Designing an antibody Fv against a sugar metabolism transcriptional regulator

How do you grip a patch of protein where arginines and a lysine, long, flexible and positively charged, lie beside a helix face of mostly small, uncharged residues? The basic side chains are comfortable in water, and the small ones offer little to hold. That is the problem posed by our target, a sugar metabolism transcriptional regulator from Pseudomonadota.

Here is the target sequence, which may be a single domain of the protein: MILSELTGYLAEHGRVALKDLSYRFDASPDALRGMLATLERKGRIRRVEGGAACAATCSKCDPDAMETYEWLGQARPDADPSP

And here is the starting Fv: VH: QVQLVQSGAEVKKPGASVKVSCKASGYGSTNLSISWVRQAPGQGLEWMGVIYRDGTTEYAQKLQGRVTMTTDTSTSTAYMELRSLRSDDTAVYYCARYSQRGLDVWGQGTTVTVSS VL: DIQMTQSPSSLSASVGDRVTITCRASEDVLRFVSWYQQKPGKAPKLLIYAADKLQTGVPSRFSGSGSGTDFTLTISSLQPEDFATYYCQQDFDKNTFGQGTKLEIK

Folding the sequences together gives this model.
Amino acid sequence: MILSELTGYLAEHGRVALKDLSYRFDASPDALRGMLATLERKGRIRRVEGGAACAATCSKCDPDAMETYEWLGQARPDADPSP
Amino acid sequence: QVQLVQSGAEVKKPGASVKVSCKASGYGSTNLSISWVRQAPGQGLEWMGVIYRDGTTEYAQKLQGRVTMTTDTSTSTAYMELRSLRSDDTAVYYCARYSQRGLDVWGQGTTVTVSS
Amino acid sequence: DIQMTQSPSSLSASVGDRVTITCRASEDVLRFVSWYQQKPGKAPKLLIYAADKLQTGVPSRFSGSGSGTDFTLTISSLQPEDFATYYCQQDFDKNTFGQGTKLEIK
Repeated sequence: MILSELTGYLAEHGRVALKDLSYRFDASPDALRGMLATLERKGRIRRVEGGAACAATCSKCDPDAMETYEWLGQARPDADPSP
Repeated sequence: QVQLVQSGAEVKKPGASVKVSCKASGYGSTNLSISWVRQAPGQGLEWMGVIYRDGTTEYAQKLQGRVTMTTDTSTSTAYMELRSLRSDDTAVYYCARYSQRGLDVWGQGTTVTVSS
Repeated sequence: DIQMTQSPSSLSASVGDRVTITCRASEDVLRFVSWYQQKPGKAPKLLIYAADKLQTGVPSRFSGSGSGTDFTLTISSLQPEDFATYYCQQDFDKNTFGQGTKLEIK
């Protein structure tokens, strides 16, 4: 239920901050991270490092507020990371 | 390109344990997620669980507490151990690569027979 | 766990027929459904992934469709080598196979 709604939201919006997901789903960041980790293991999303612009220029930024996830689609070619 | 080769057939008595190996080889064979699927004689496919590339596992609820899946990354080998065997655990046990495309590479299967 | 219910359990058809096999999920699985073919004594073979995408090397007479809870595998013109058992599988939350459909060629 919440997993299908979370997955559908990510698929629709493409790239979403954890803070926005927490607000949208009225759920703590830690609760969401459990579900997001499962989606990441299945290759459906990835954590985006590029959201660190605030962290680079703002010493008081909450790292959780900058944590962002990108939708990778429902299927991708499985690439071997170690040729 | 990736090949999965499983250990040989096993005959066990009720109450024993069995550990089946699944060795990955070929181009693209490192750091894989591996699912285990079994099939009793004349029956359908039954998903047992998965071990992800980060070592995290998920098991079918029916098997929780009786199954352990591990990997040895130095040998590119996955293992599935099933404990407290019963006669209805008699099946062919498959390993398969879990990818974004589902189970796209399969091992040859390992027959496990549990009889008294 | 999410249940996958396959229909029919078995069917017989003639070479050249259009064959349709359905699979229903007990919960919304979006498009995370795969289809497998298994011939006697062999490991299953992936045919379709992500509901409608054809795996490399699979003949184009195989197609998939659906999303949410209702999914279909279609063989547009049945060939003698298509004698097999077919399984759907969801991998949205854990993994669950349908019970299988045995296809017999007349």

Numbering runs sequentially along each chain, and I mark binder residues VH or VL. Every structure here is modelled and every verdict on binding is a prediction, with nothing measured.

In the starting model, VH Y52, D54 and T56 in CDR-H2 gather around target R41, while VH Y52 and Y98 meet target K42. VL D91 pairs with target R44, and VL F32 lies against target R44, W71 and Q74. VL L30, F92 and D93 cover the target's first helix at L3, S4 and T7. Each design is made from the best so far, which I call the incumbent, and is judged against it.

1. We begin with VH R101M and VL D91R, and computed binding goes down. In the incumbent, VL D91 in CDR-L3 makes a salt bridge and a backbone hydrogen bond to target R44, whereas VH R101 only grazes target P77. An arginine facing another arginine is the natural suspect, but the variant has no reliable pose to check, and two residues have changed. We keep the starting design.

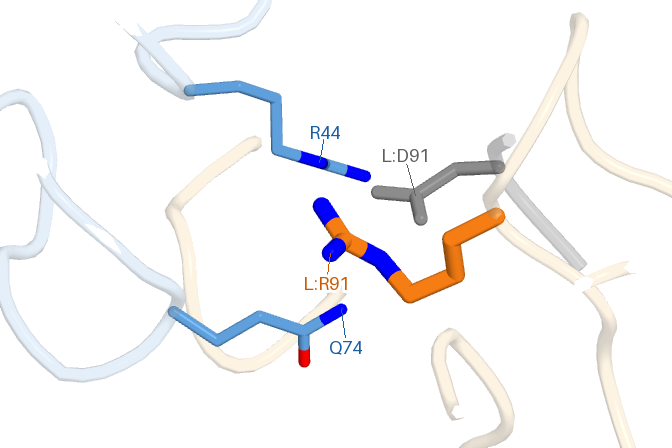
VL D91R beside target R44 and Q74, with the old side chain in gray, the new one in orange and target residues in blue. These views use one predicted model apiece and draw its polar contacts as dashes; the description keeps to bonds found in a majority of the models.

2. Now take VL L30R with VL R31Y, neighbours in CDR-L1. Predicted affinity stays about level. The leucine rests on target T7, and the arginine that succeeds it only brushes T7 and G8. Next door, a faint touch on target Q74 gives way to a tyrosine lying against G73, Q74 and R76 and hydrogen bonding to the Q74 backbone. A loss and a gain may be cancelling, and neither replacement is kept.

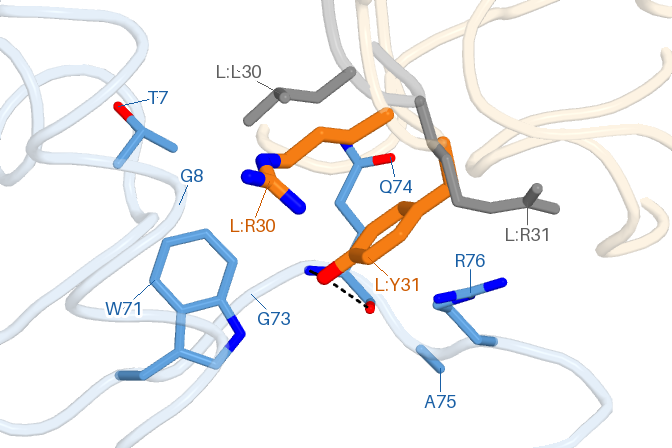
VL L30R and R31Y with target T7, G8, W71 and the loop from G73 to R76.

3. Combining VH S29D with VL D91Y gives a poorer predicted binder. VH S29 has no lasting contact with the target, so attention falls on VL D91. Tyrosine can hydrogen bond, but it has no negative charge to offer target R44 and needs much more room. That explanation is an inference, since this design cannot be placed on the target with confidence.

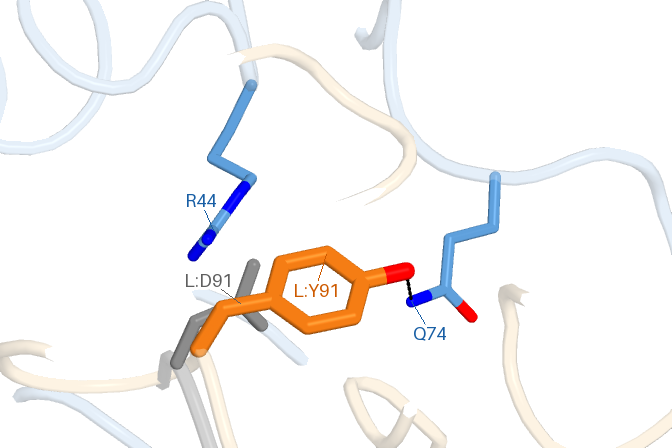
VL D91Y near target R44 and Q74.

4. VH Y98E together with VL D91W is predicted to be damaging. We give up the CDR-H3 ring that lies against target K42, along with the carboxylate paired with target R44. You might expect glutamate to suit a lysine, or tryptophan to stack on an arginine, but no dependable pose emerges to support either idea. Either loss could be responsible, and the incumbent stands.

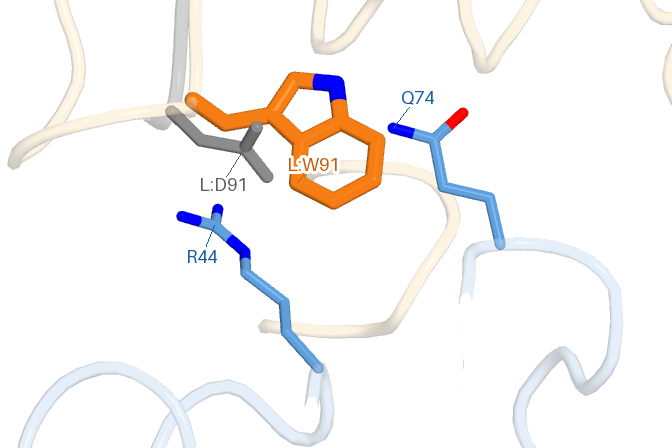
VL D91W shown with target R44 and Q74.

5. The pair VH D54E and VH S99G is predicted to be tolerated, with no clear gain. The aspartate forms a salt bridge with target R41; glutamate, one methylene longer, simply leans on that residue. The hydrogen bond from VH Y52 to target K42 also disappears, while VH position 99 makes no steady contact either way. Apparently that exact salt bridge is dispensable, at least when an acid remains nearby. We carry neither change forward.

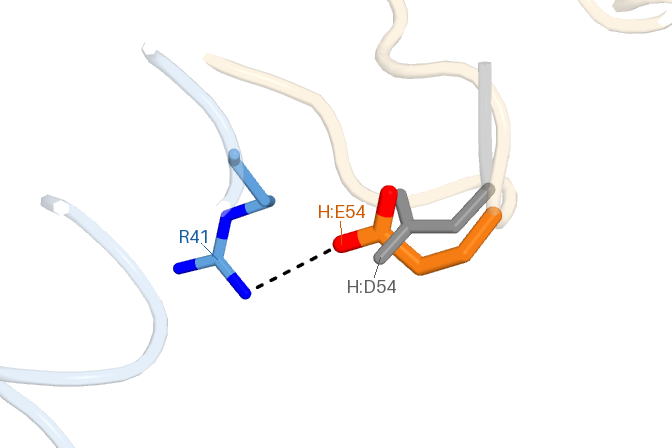
VH D54E next to target R41.

6. With VH D54W and VL K94Y, predicted affinity decreases sharply. VL K94 only skims target K42 in the incumbent, whereas VH D54 supplies a small, charged partner for target R41. Two aromatic side chains may crowd this basic patch, and removing the acid may add to the cost. The variant's pose is too uncertain to separate these possibilities.

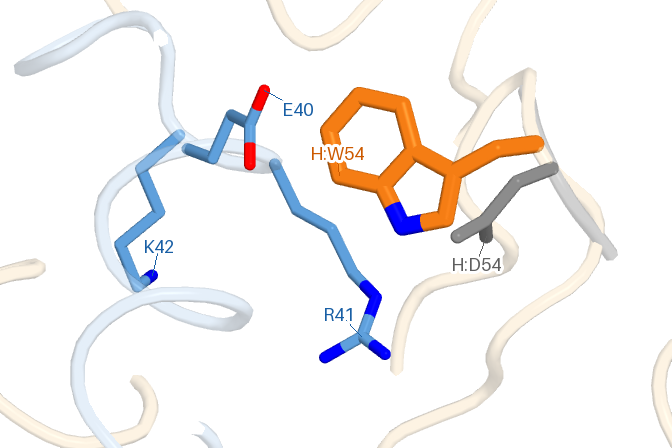
VH D54W, laid onto the earlier design's pose, with target E40, R41 and K42.

7. Next come VL F32E and VL F92Y, and computed binding goes down. VL F32 spreads its ring across target R44, W71 and Q74, and VL F92 covers target L3, S4 and T7 while its backbone hydrogen bonds to R44. Glutamate probably cannot replace that broad surface, even with an arginine close by, and tyrosine's hydroxyl may fit awkwardly against the helix. Without a trustworthy pose, we cannot divide the blame.

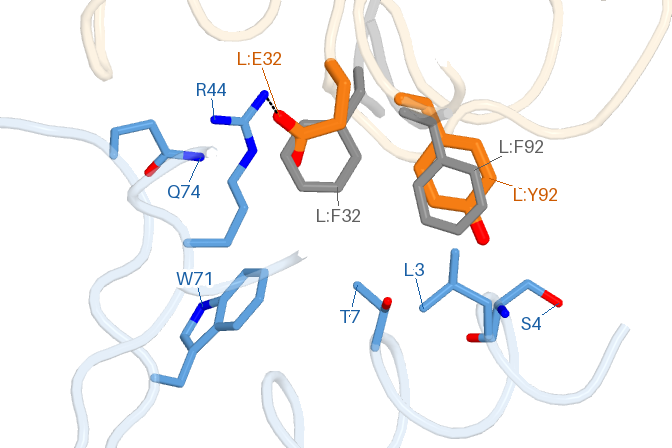
VL F32E and F92Y among target L3, S4, T7, R44, W71 and Q74.

8. VH Y27M with VL L30F gives a better predicted binder. Neither residue at VH position 27 engages the target consistently. At VL position 30, leucine reaches only target T7, but phenylalanine lies across S4, T7 and G8. Glycine and serine leave a shallow stretch of helix where a flat ring can approach closely, so this is the likelier source of the gain, although the replacements are tested together. Both go into the new incumbent.

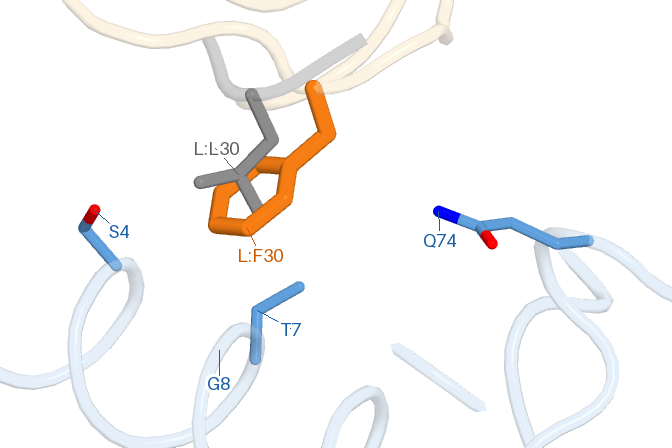
VL L30F with target S4, T7, G8 and Q74.

9. When VH D54I and VH Y98W are introduced, computed binding goes down steeply. Isoleucine puts a branched hydrocarbon where an acid pairs with target R41. Tryptophan keeps an aromatic ring at the position facing target K42, but a larger one than tyrosine. No convincing pose is found, so lost charge and excess bulk remain hypotheses. Design 8 stays the incumbent.

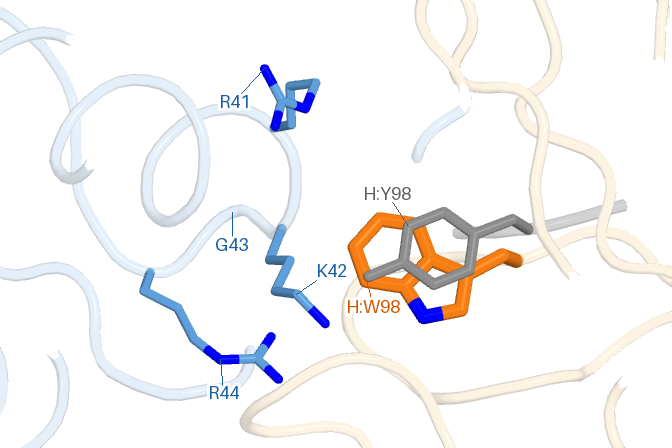
VH Y98W beside target R41, K42, G43 and R44.

10. In CDR-H3, VH Q100Y and VH R101L leave predicted affinity essentially unchanged. The glutamine, which in this incumbent sits against target G43, becomes a tyrosine touching both K42 and G43. The leucine gives up the arginine's glancing contacts with target P77 and D80. An added contact, then, need not improve a design, and these positions seem fairly permissive. The incumbent holds.

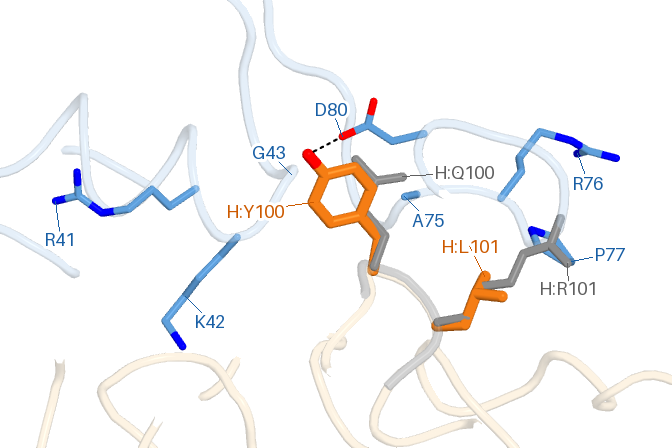
VH Q100Y and R101L with target residues including K42, G43, P77 and D80.

11. VH Y98K plus VL F30M is predicted to be severely damaging. Both replacements remove a ring, one from target K42 and the other from target S4, T7 and G8. The new lysine would also bring positive charge toward an already basic surface. Weakening both parts of the site at once could explain the size of the drop, though the modelling settles on no clear arrangement.

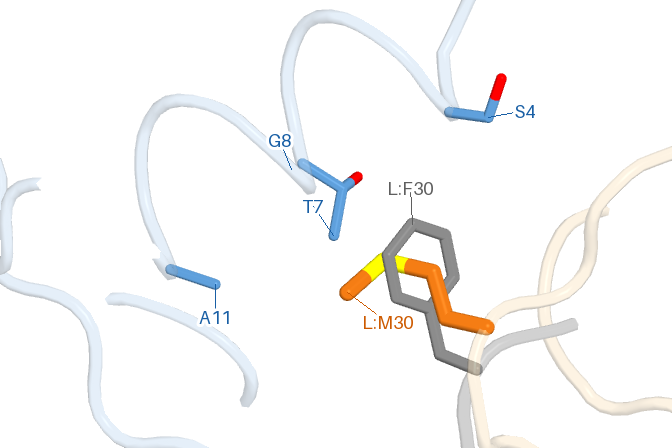
VL F30M alongside target S4, T7, G8 and A11.

12. Consider VH Q100G with VL K94D, for which computed binding hardly moves. Glycine gives up the contact with target G43 and only grazes K42 and A75. At VL position 94, a backbone hydrogen bond to target K42 is lost, and the aspartate finds no steady partner despite its charge. Meanwhile the pose shifts, and VL F92 gains a backbone hydrogen bond to target R44, which may compensate. Neither replacement is retained.

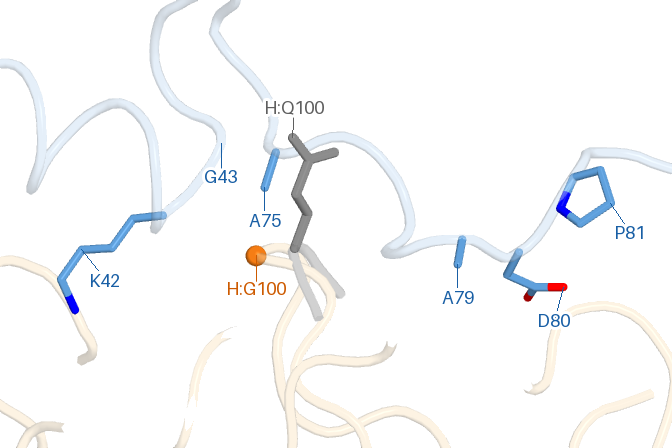
VH Q100G with target residues including K42, G43 and A75.

13. Predicted affinity decreases with VH Y98Q and VH R101K. Here we can see what changes: glutamine fails to maintain the tyrosine's contact with target K42, while the lysine settles against target D78 in place of the arginine's light touches on P77 and D80. Because VH position 101 accepts leucine in design 10, I suspect the missing ring, which can support the hydrocarbon stem of target K42.

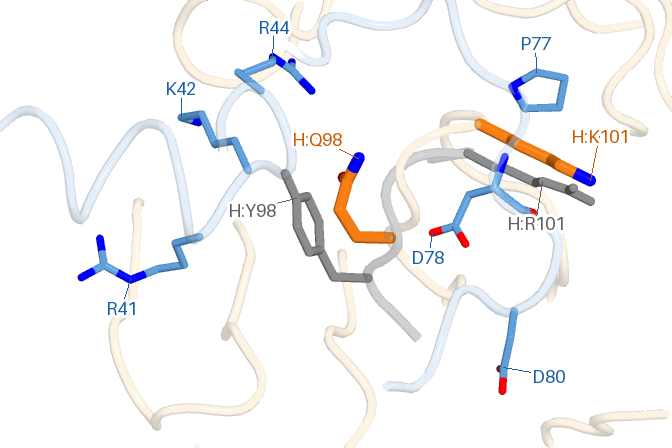
VH Y98Q and R101K with target R41, K42, R44, P77, D78 and D80.

14. The design carrying VH R53K and VL F30M is a poorer predicted binder. VH position 53 has no persistent target contact before or after. Methionine at VL position 30 reaches only target T7, much as the original leucine does, and loses S4 and G8. This suggests that the breadth of the ring matters beyond simple hydrophobicity. We stay with design 8.

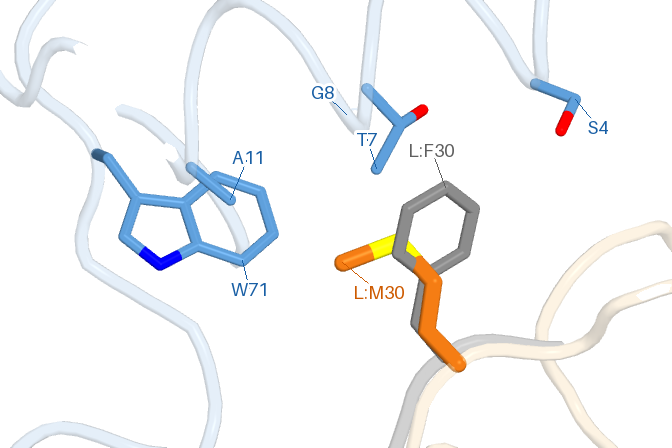
VL F30M near target S4, T7, G8, A11 and W71.

15. With VH T56V and VL R31E, predicted affinity increases. Valine, similar in shape to threonine, still rests on target R41 but cannot hydrogen bond to it. The glutamate turns a marginal touch into close contact with target G73 and Q74, including a hydrogen bond to the Q74 backbone. The pose also shifts: VL D28 gains a salt bridge to target R76, VL F30 meets that same arginine, and VH D54 packs against target R41. Reversing the charge at VL position 31 may make CDR-L1 more welcoming to target R76, since tyrosine makes the same hydrogen bond in design 2 without a net gain. Neither replacement is tested alone, and both are kept.

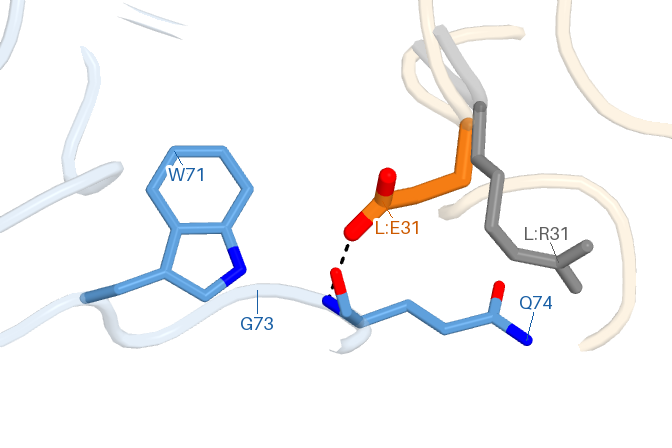
VL R31E with target W71, G73 and Q74.

Design 15 is the best overall, carrying VH Y27M, VH T56V, VL L30F and VL R31E. It is a far better predicted binder than the starting Fv, with moderate confidence in its modelled interface.

Here is its sequence: VH: QVQLVQSGAEVKKPGASVKVSCKASGMGSTNLSISWVRQAPGQGLEWMGVIYRDGVTEYAQKLQGRVTMTTDTSTSTAYMELRSLRSDDTAVYYCARYSQRGLDVWGQGTTVTVSS VL: DIQMTQSPSSLSASVGDRVTITCRASEDVFEFVSWYQQKPGKAPKLLIYAADKLQTGVPSRFSGSGSGTDFTLTISSLQPEDFATYYCQQDFDKNTFGQGTKLEIK

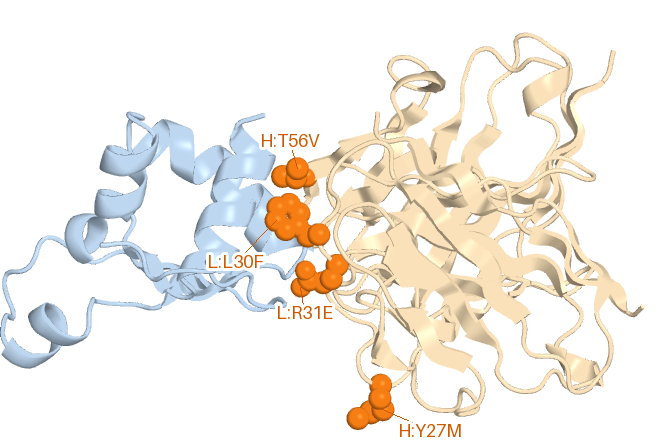
The whole final complex, with the target in pale blue, the binder in pale orange and side chains that differ from the start as orange spheres.

So what does this target want from a binder? Around its basic residues, the predictions favor acids working beside aromatic rings. VH D54 pairs with target R41, VH E58 with K42, and VL D91 with both K42 and R44. The rings of VH Y52, VH Y98 and VL F32 pack against those same target residues, helped at R41 by VH V56. On the target's first helix, the predictions favor flat, nonpolar side chains, with phenylalanine at VL positions 30 and 92. Toward the target loop from G73 to R76, they favor an acidic CDR-L1, with VL D28 and E31.

Because every replacement comes with a partner, the cautions rest on recurring patterns. Designs fare worse in the predictions when they put a basic or aromatic residue at VL position 91, a hydrophobic one at VH position 54, methionine in place of VL F30, or any of the tested substitutes for VH Y98. Negative charge alone does not seem sufficient either, for both designs that trade an interface ring for glutamate lose predicted affinity. The predictions favor keeping the rings and placing the acids next to them.